# Mutating an antibody Fv against a bacterial sigma factor

Our target is a bacterial RNA polymerase sigma factor, or possibly one domain of it: DDLTLQEALNGFLGMLGEEKRNIFLRRYWYLDSVAEIAKRFGVSQSKVKTTLFRIRKQLREYLRKEGYTV

We start from this antibody Fv, with every chain numbered sequentially: VH: DVQLQESGPSLVKPSQTLSLTCSVTGDSITRGYWSWIRKFPGNRLEYMGYVSGRGSTFYNPSLKSRISITRDTSKNQYYLDLNSVTTEDTATYYCANLKKAYWGQGTLVTVSA VL: DIVLTQSPATLSVTPGNSVSLSCRASQSVSYLLHWYQQKSHESPRLLIKFTSLPFSGIPSRFSGSGSGTDFTLSINSVETEDFGMYFCQQSQRRPPTFGGGTKLEIK

Every structure and binding outcome here is a computational prediction, and none comes from an assay.

## Design 1: light p.Phe50Trp and p.Pro54Thr

We begin in CDR-L2, with p.Phe50Trp and p.Pro54Thr. Light Phe50 rests against target Leu25 and Trp29, while the backbone of light Pro54 hydrogen-bonds to target Arg26.

Predicted binding is essentially unchanged, so we keep the starting design. The larger tryptophan also reaches target Tyr30, to no evident benefit. Threonine keeps the bond to Arg26, presumably because a backbone bond needs no particular side chain.

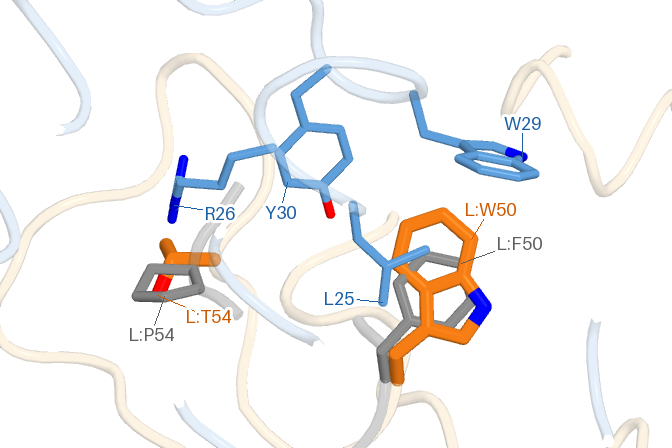
Light p.Phe50Trp and p.Pro54Thr, with old side chains gray, new ones orange, and target Leu25, Arg26, Trp29 and Tyr30 blue. Dashes in these pictures mark polar contacts in a single prediction; the discussion ignores those that don't recur across predictions.

## Design 2: light p.Phe55His

Light Phe55, in the same loop, lies against target Tyr30. With p.Phe55His, its ring becomes smaller and polar.

Predicted binding is improved, and this becomes the best design so far. Histidine hydrogen-bonds to Tyr30, which a phenylalanine side chain cannot do. That may explain the gain, although two other hydrogen bonds disappear: from light Tyr31 to the backbone of target Asn10, and from the light Leu53 backbone to target Tyr30.

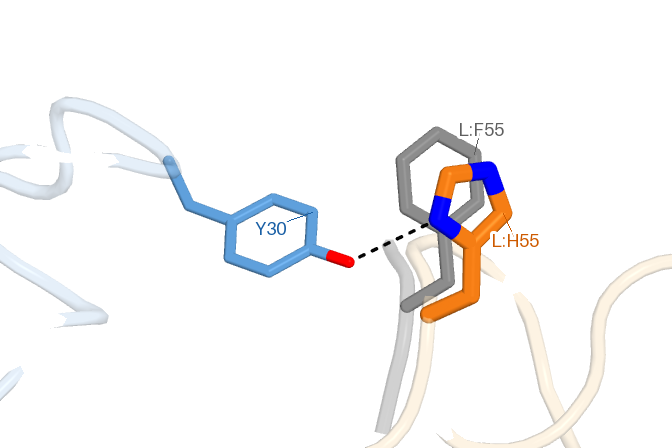
Light p.Phe55His beside target Tyr30.

## Design 3: light p.Ser52Leu and p.Ser56Val

Now two CDR-L2 serines turn hydrophobic, through p.Ser52Leu and p.Ser56Val. Light Ser52 hydrogen-bonds to target Glu18 and Asn22, whereas light Ser56 only grazes target Tyr30.

The pair scores far below the best design so far, and the antibody cannot be placed reliably on the target. Losing the Ser52 hydroxyl is the likelier cause, since leucine offers those polar partners nothing, but we cannot separate the two mutations.

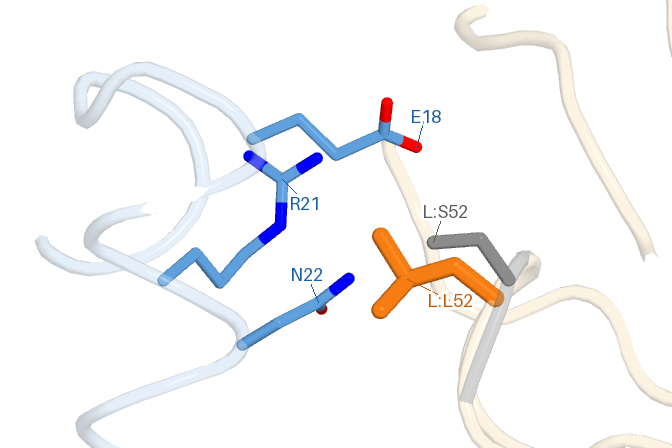
Light p.Ser52Leu, superimposed on the earlier pose, near target Glu18, Arg21 and Asn22.

## Design 4: light p.Phe50Val

With p.Phe50Val, a short branched side chain replaces the light-chain ring that touches target Leu25 and Trp29.

We get a large predicted loss, with no dependable structure of the complex. Valine is hydrophobic too, but probably too short to cover both residues, as phenylalanine and tryptophan can.

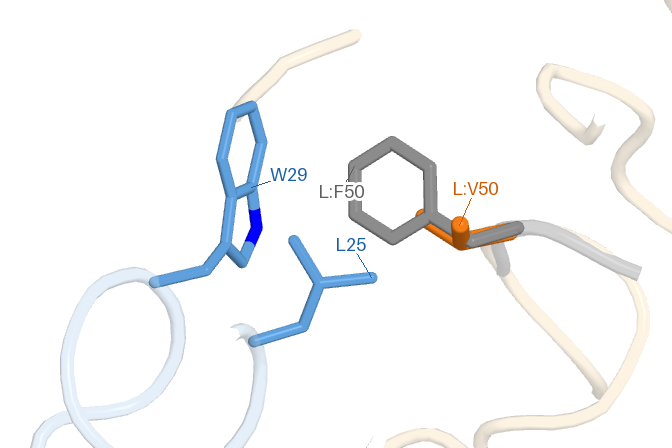
Light p.Phe50Val, overlaid on the earlier pose, with target Leu25 and Trp29.

## Design 5: light p.Tyr31Gln

Let's move to CDR-L1, where light Tyr31 sits against target Leu13, Gly14 and Arg21. Here p.Tyr31Gln exchanges its ring for a flexible amide.

The modelled interaction gets much weaker, and no convincing binding arrangement emerges. Glycine leaves a shallow spot on a helix, and a flat ring plausibly covers it better than glutamine does.

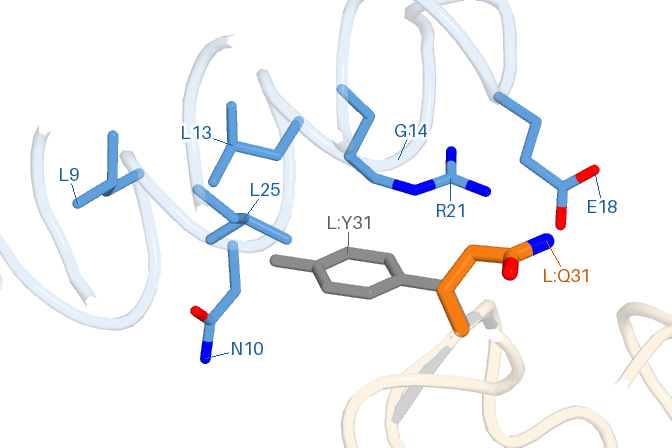
Light p.Tyr31Gln, placed on the earlier pose, near target Asn10, Leu13, Gly14 and Arg21.

## Design 6: light p.Tyr31Phe

At the same light-chain position, p.Tyr31Phe takes the hydroxyl off the ring facing target Leu13, Gly14 and Arg21.

This scores about level with the best design so far, and tyrosine stays. Phenylalanine keeps those contacts and adds target Asn10, while light His55 now also leans on target Tyr30. Apparently the ring matters here and the hydroxyl is dispensable.

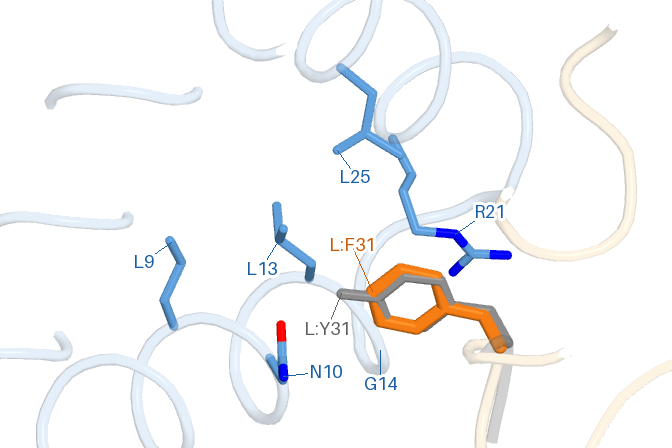
Light p.Tyr31Phe among target Asn10, Leu13, Gly14 and Arg21.

## Design 7: light p.Tyr31Leu and p.Phe50Tyr

Here light p.Tyr31Leu puts an aliphatic side chain where tyrosine meets target Leu13, Gly14 and Arg21. Alongside it, light p.Phe50Tyr adds a hydroxyl to the ring on target Leu25 and Trp29.

Predicted binding is sharply reduced, leaving no trustworthy contacts to inspect. Leucine may be a poor substitute for a flat ring, or the hydroxyl may be unwelcome on a hydrophobic patch. Either or both could be responsible.

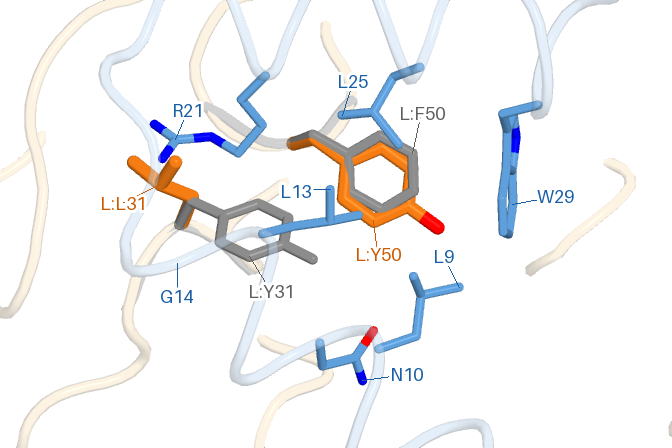
Light p.Tyr31Leu and p.Phe50Tyr, overlaid on the earlier pose, with target Leu13, Gly14, Arg21, Leu25 and Trp29.

## Design 8: heavy p.Lys99Asp, light p.Pro54Leu and p.His55Glu

In CDR-H3, heavy p.Lys99Asp reverses a charge against target Trp29. Light p.Pro54Leu changes the residue whose backbone bonds to target Arg26, and light p.His55Glu changes the hydrogen-bond partner of target Tyr30.

Together they bring no clear predicted gain or loss, and the set is not kept. Aspartate still touches Trp29, leucine preserves the backbone bond, and glutamate both bonds to Tyr30 and rests against it. Each replacement seems able to do its predecessor's job.

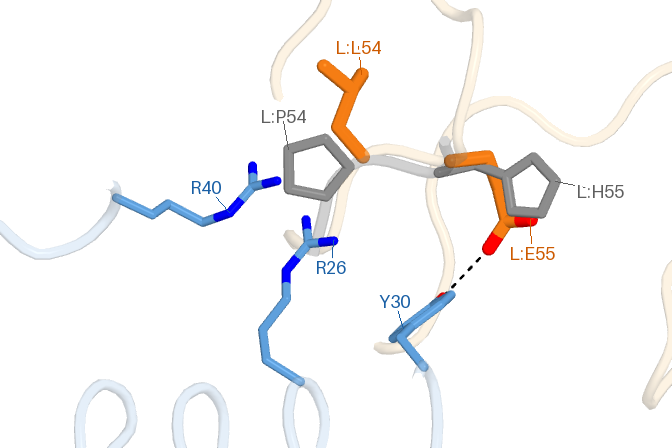
Light p.Pro54Leu and p.His55Glu with target Arg26, Tyr30 and Arg40.

## Design 9: heavy p.Arg54Ser, light p.Tyr31Phe and p.Leu53Pro

Heavy p.Arg54Ser alters a CDR-H2 residue with no consistent target contact. Light p.Tyr31Phe returns beside target Leu13, Gly14 and Arg21, and light p.Leu53Pro replaces a CDR-L2 leucine lying among target Asn22, Leu25, Arg26 and Tyr30.

In silico, this underperforms the best design so far by a wide margin. Serine makes no lasting contact, and phenylalanine again adds target Asn10. Proline loses Leu25 and Arg26, and light His55 loses its bond to Tyr30. Since p.Tyr31Phe is neutral alone, suspicion falls mainly on proline, which has less reach and constrains the backbone.

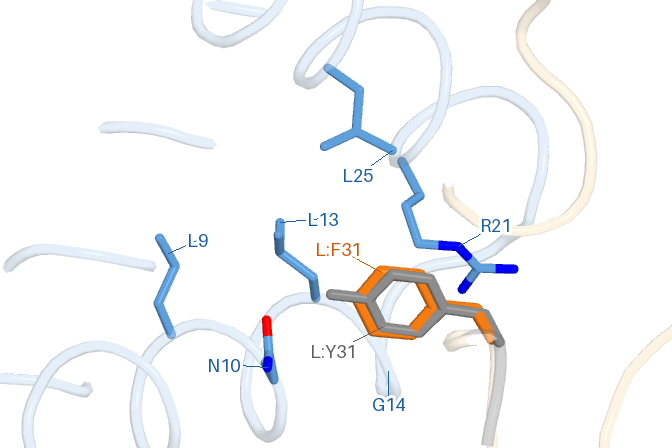
Light p.Tyr31Phe next to target Asn10, Leu13, Gly14 and Arg21.

## Design 10: light p.Phe50Val and p.Thr51Arg

Light p.Phe50Val again replaces the ring on target Leu25 and Trp29. This time light p.Thr51Arg adds a positive charge where threonine just brushes target Glu18.

The predicted loss is large, and the antibody's placement is uncertain. We might imagine arginine pairing with Glu18, but there is no sign of a rescue. Valine alone gives a large loss, so it could account for this one.

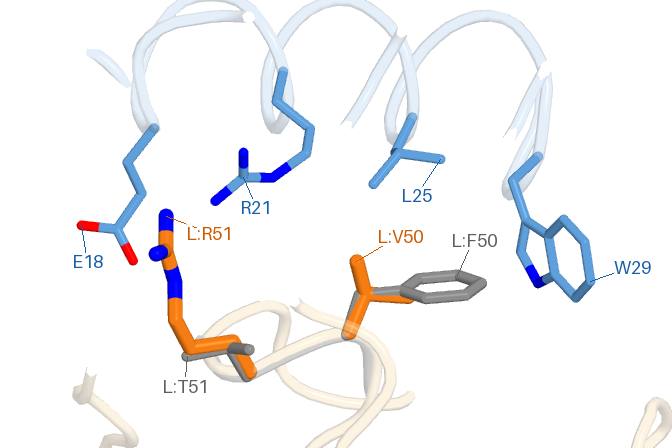
Light p.Phe50Val and p.Thr51Arg, superimposed on the earlier pose, with target Glu18, Arg21, Leu25 and Trp29.

## Design 11: heavy p.Lys99Asp

Now we see heavy p.Lys99Asp by itself, at the lysine that touches target Trp29.

The modelled interaction holds roughly steady, so the best design so far stands. Aspartate touches Trp29 too, suggesting that this contact cares little about the sign of the charge.

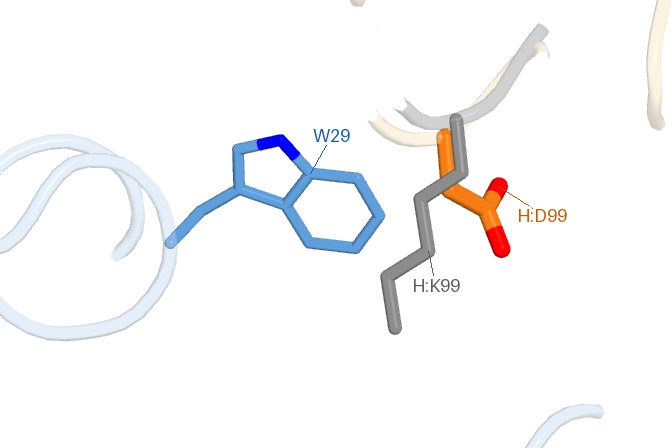
Heavy p.Lys99Asp beside target Trp29.

## Design 12: heavy p.Lys99Asp, light p.Tyr31Phe and p.Pro96Lys

This design combines heavy p.Lys99Asp, at target Trp29, with light p.Tyr31Phe, at target Leu13, Gly14 and Arg21. It adds light p.Pro96Lys in CDR-L3, where proline has no regular contact with the target.

The combination outperforms the best design so far in silico, and all three mutations go forward. Aspartate keeps Trp29, phenylalanine adds target Asn10, and the new lysine finds no stable partner on the target. The first two mutations are each neutral alone, so the gain may come from light Lys96 or from the combination. The contacts do not settle it.

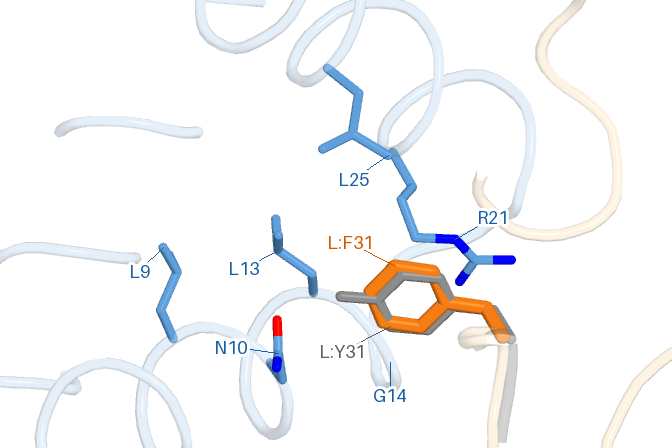
Light p.Tyr31Phe with target Asn10, Leu13, Gly14 and Arg21.

## Design 13: heavy p.Ala101Gly and light p.Pro54Ser

Heavy p.Ala101Gly trims a CDR-H3 residue that makes no persistent target contact. Light p.Pro54Ser replaces the proline whose backbone bonds to target Arg26.

We see a predicted gain, and both mutations join the best design so far. Serine retains the backbone bond, and light Lys49, a framework residue, now meets target Trp29. Both mutations allow more backbone freedom, which might let the loops settle against the target, but neither can be credited individually.

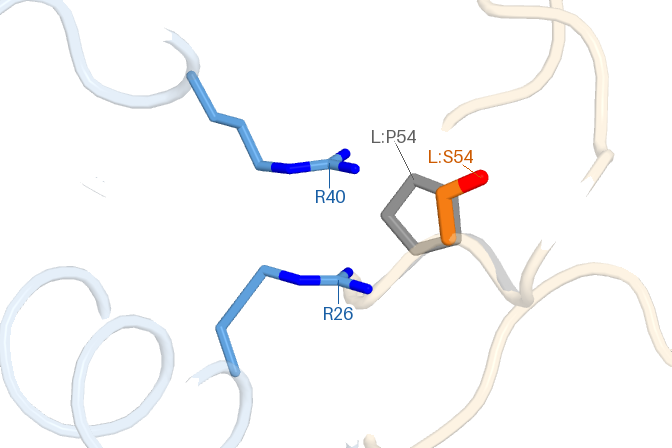
Light p.Pro54Ser near target Arg26 and Arg40.

## Design 14: light p.Leu53Phe and p.Ser56Trp

Two aromatics enter CDR-L2, through p.Leu53Phe and p.Ser56Trp. Light Leu53 contacts target Asn22, Leu25, Arg26 and Tyr30, and light Ser56 hardly reaches that same tyrosine.

Predicted binding is greatly reduced. Phenylalanine keeps leucine's partners, and tryptophan lies against Tyr30. However, light Ser52 loses its bonds to target Glu18 and Asn22, and light Phe31 loses target Asn10. The added bulk probably pushes neighbouring contacts out of alignment.

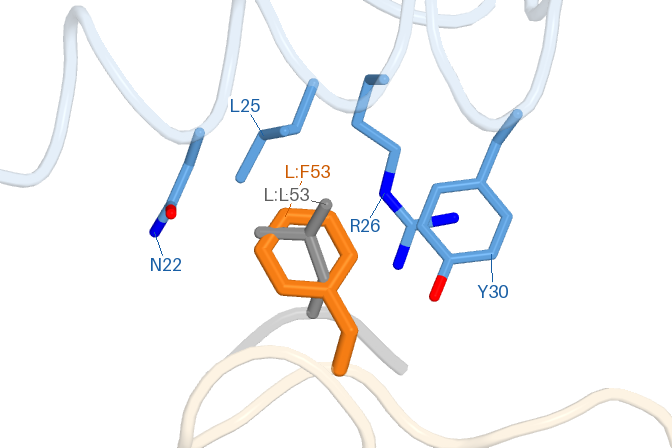
Light p.Leu53Phe among target Asn22, Leu25, Arg26 and Tyr30.

## Design 15: light p.Phe50Tyr, p.Leu53Asp and p.Arg94Phe

Light p.Phe50Tyr adds a hydroxyl at target Leu25 and Trp29, and light p.Leu53Asp puts a charge where leucine meets target Asn22, Leu25, Arg26 and Tyr30. In CDR-L3, light p.Arg94Phe replaces an arginine that skims target Leu3.

This scores far below the best design so far and yields no reliable pose. Burying aspartate in leucine's place is a plausible cause, although the other two mutations may contribute.

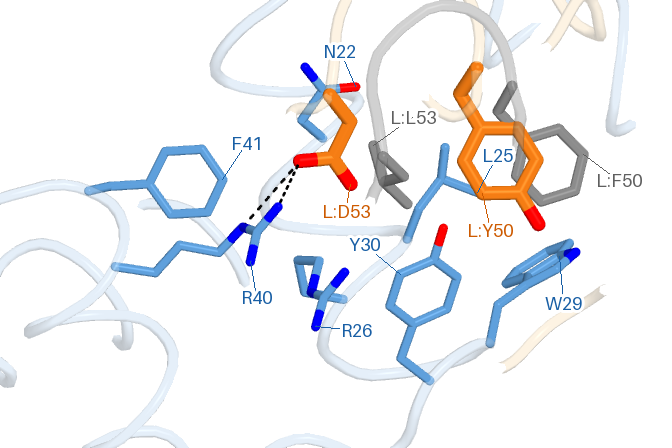
Light p.Leu53Asp and p.Phe50Tyr with target Asn22, Leu25, Arg26, Trp29 and Tyr30.

## Design 16: light p.Leu53Phe

Here light p.Leu53Phe comes alone, enlarging the side chain among target Asn22, Leu25, Arg26 and Tyr30.

The modelled interaction gets far weaker, and leucine stays. The ring touches the same residues, but hydrogen bonds break around it: light Ser52 to target Asn22, light Ser54 to target Arg26, and light His55 to target Tyr30. Taken with the proline and aspartate designs, this suggests a site that needs leucine's size and shape as well as its hydrophobicity.

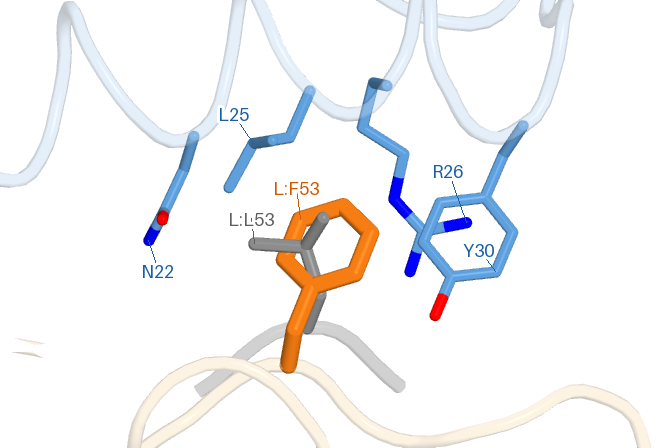
Light p.Leu53Phe beside target Asn22, Leu25, Arg26 and Tyr30.

## What this target wants from a binder

Our best design overall is design 13: VH: DVQLQESGPSLVKPSQTLSLTCSVTGDSITRGYWSWIRKFPGNRLEYMGYVSGRGSTFYNPSLKSRISITRDTSKNQYYLDLNSVTTEDTATYYCANLDKGYWGQGTLVTVSA VL: DIVLTQSPATLSVTPGNSVSLSCRASQSVSFLLHWYQQKSHESPRLLIKFTSLSHSGIPSRFSGSGSGTDFTLSINSVETEDFGMYFCQQSQRRPKTFGGGTKLEIK

It carries heavy p.Lys99Asp and p.Ala101Gly, plus light p.Tyr31Phe, p.Pro54Ser, p.Phe55His and p.Pro96Lys. Its predicted binding is greatly improved over the start. The interface is modelled with confidence and also includes a salt bridge between heavy Arg54 and target Asp2.

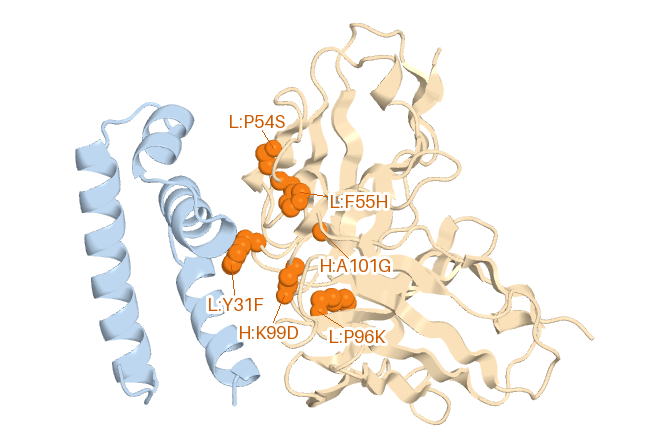
The whole final complex, with the target pale blue, the binder pale orange, and side chains that differ from the start as orange spheres.

So what do we take away? The light chain carries most of the interface with this helical surface. The predictions favor an aromatic ring at light 31, over target Leu13, Gly14 and Arg21, and phenylalanine at light 50, against target Leu25 and Trp29, where tryptophan also seems tolerated. They favor leucine at light 53, flanked by hydrogen bonds: light Ser52 to target Glu18 and Asn22, the light 54 backbone to target Arg26, and a polar side chain such as histidine at light 55 to target Tyr30.

There appears to be more freedom at light 54, which bonds through its backbone, and at heavy 99, which accepts either charge. The predictions argue against removing the rings at light 31 and 50 or enlarging light 53. Less certainly, because these mutations come only in combinations, they also disfavor tyrosine at light 50, leucine at light 52, and proline or aspartate at light 53.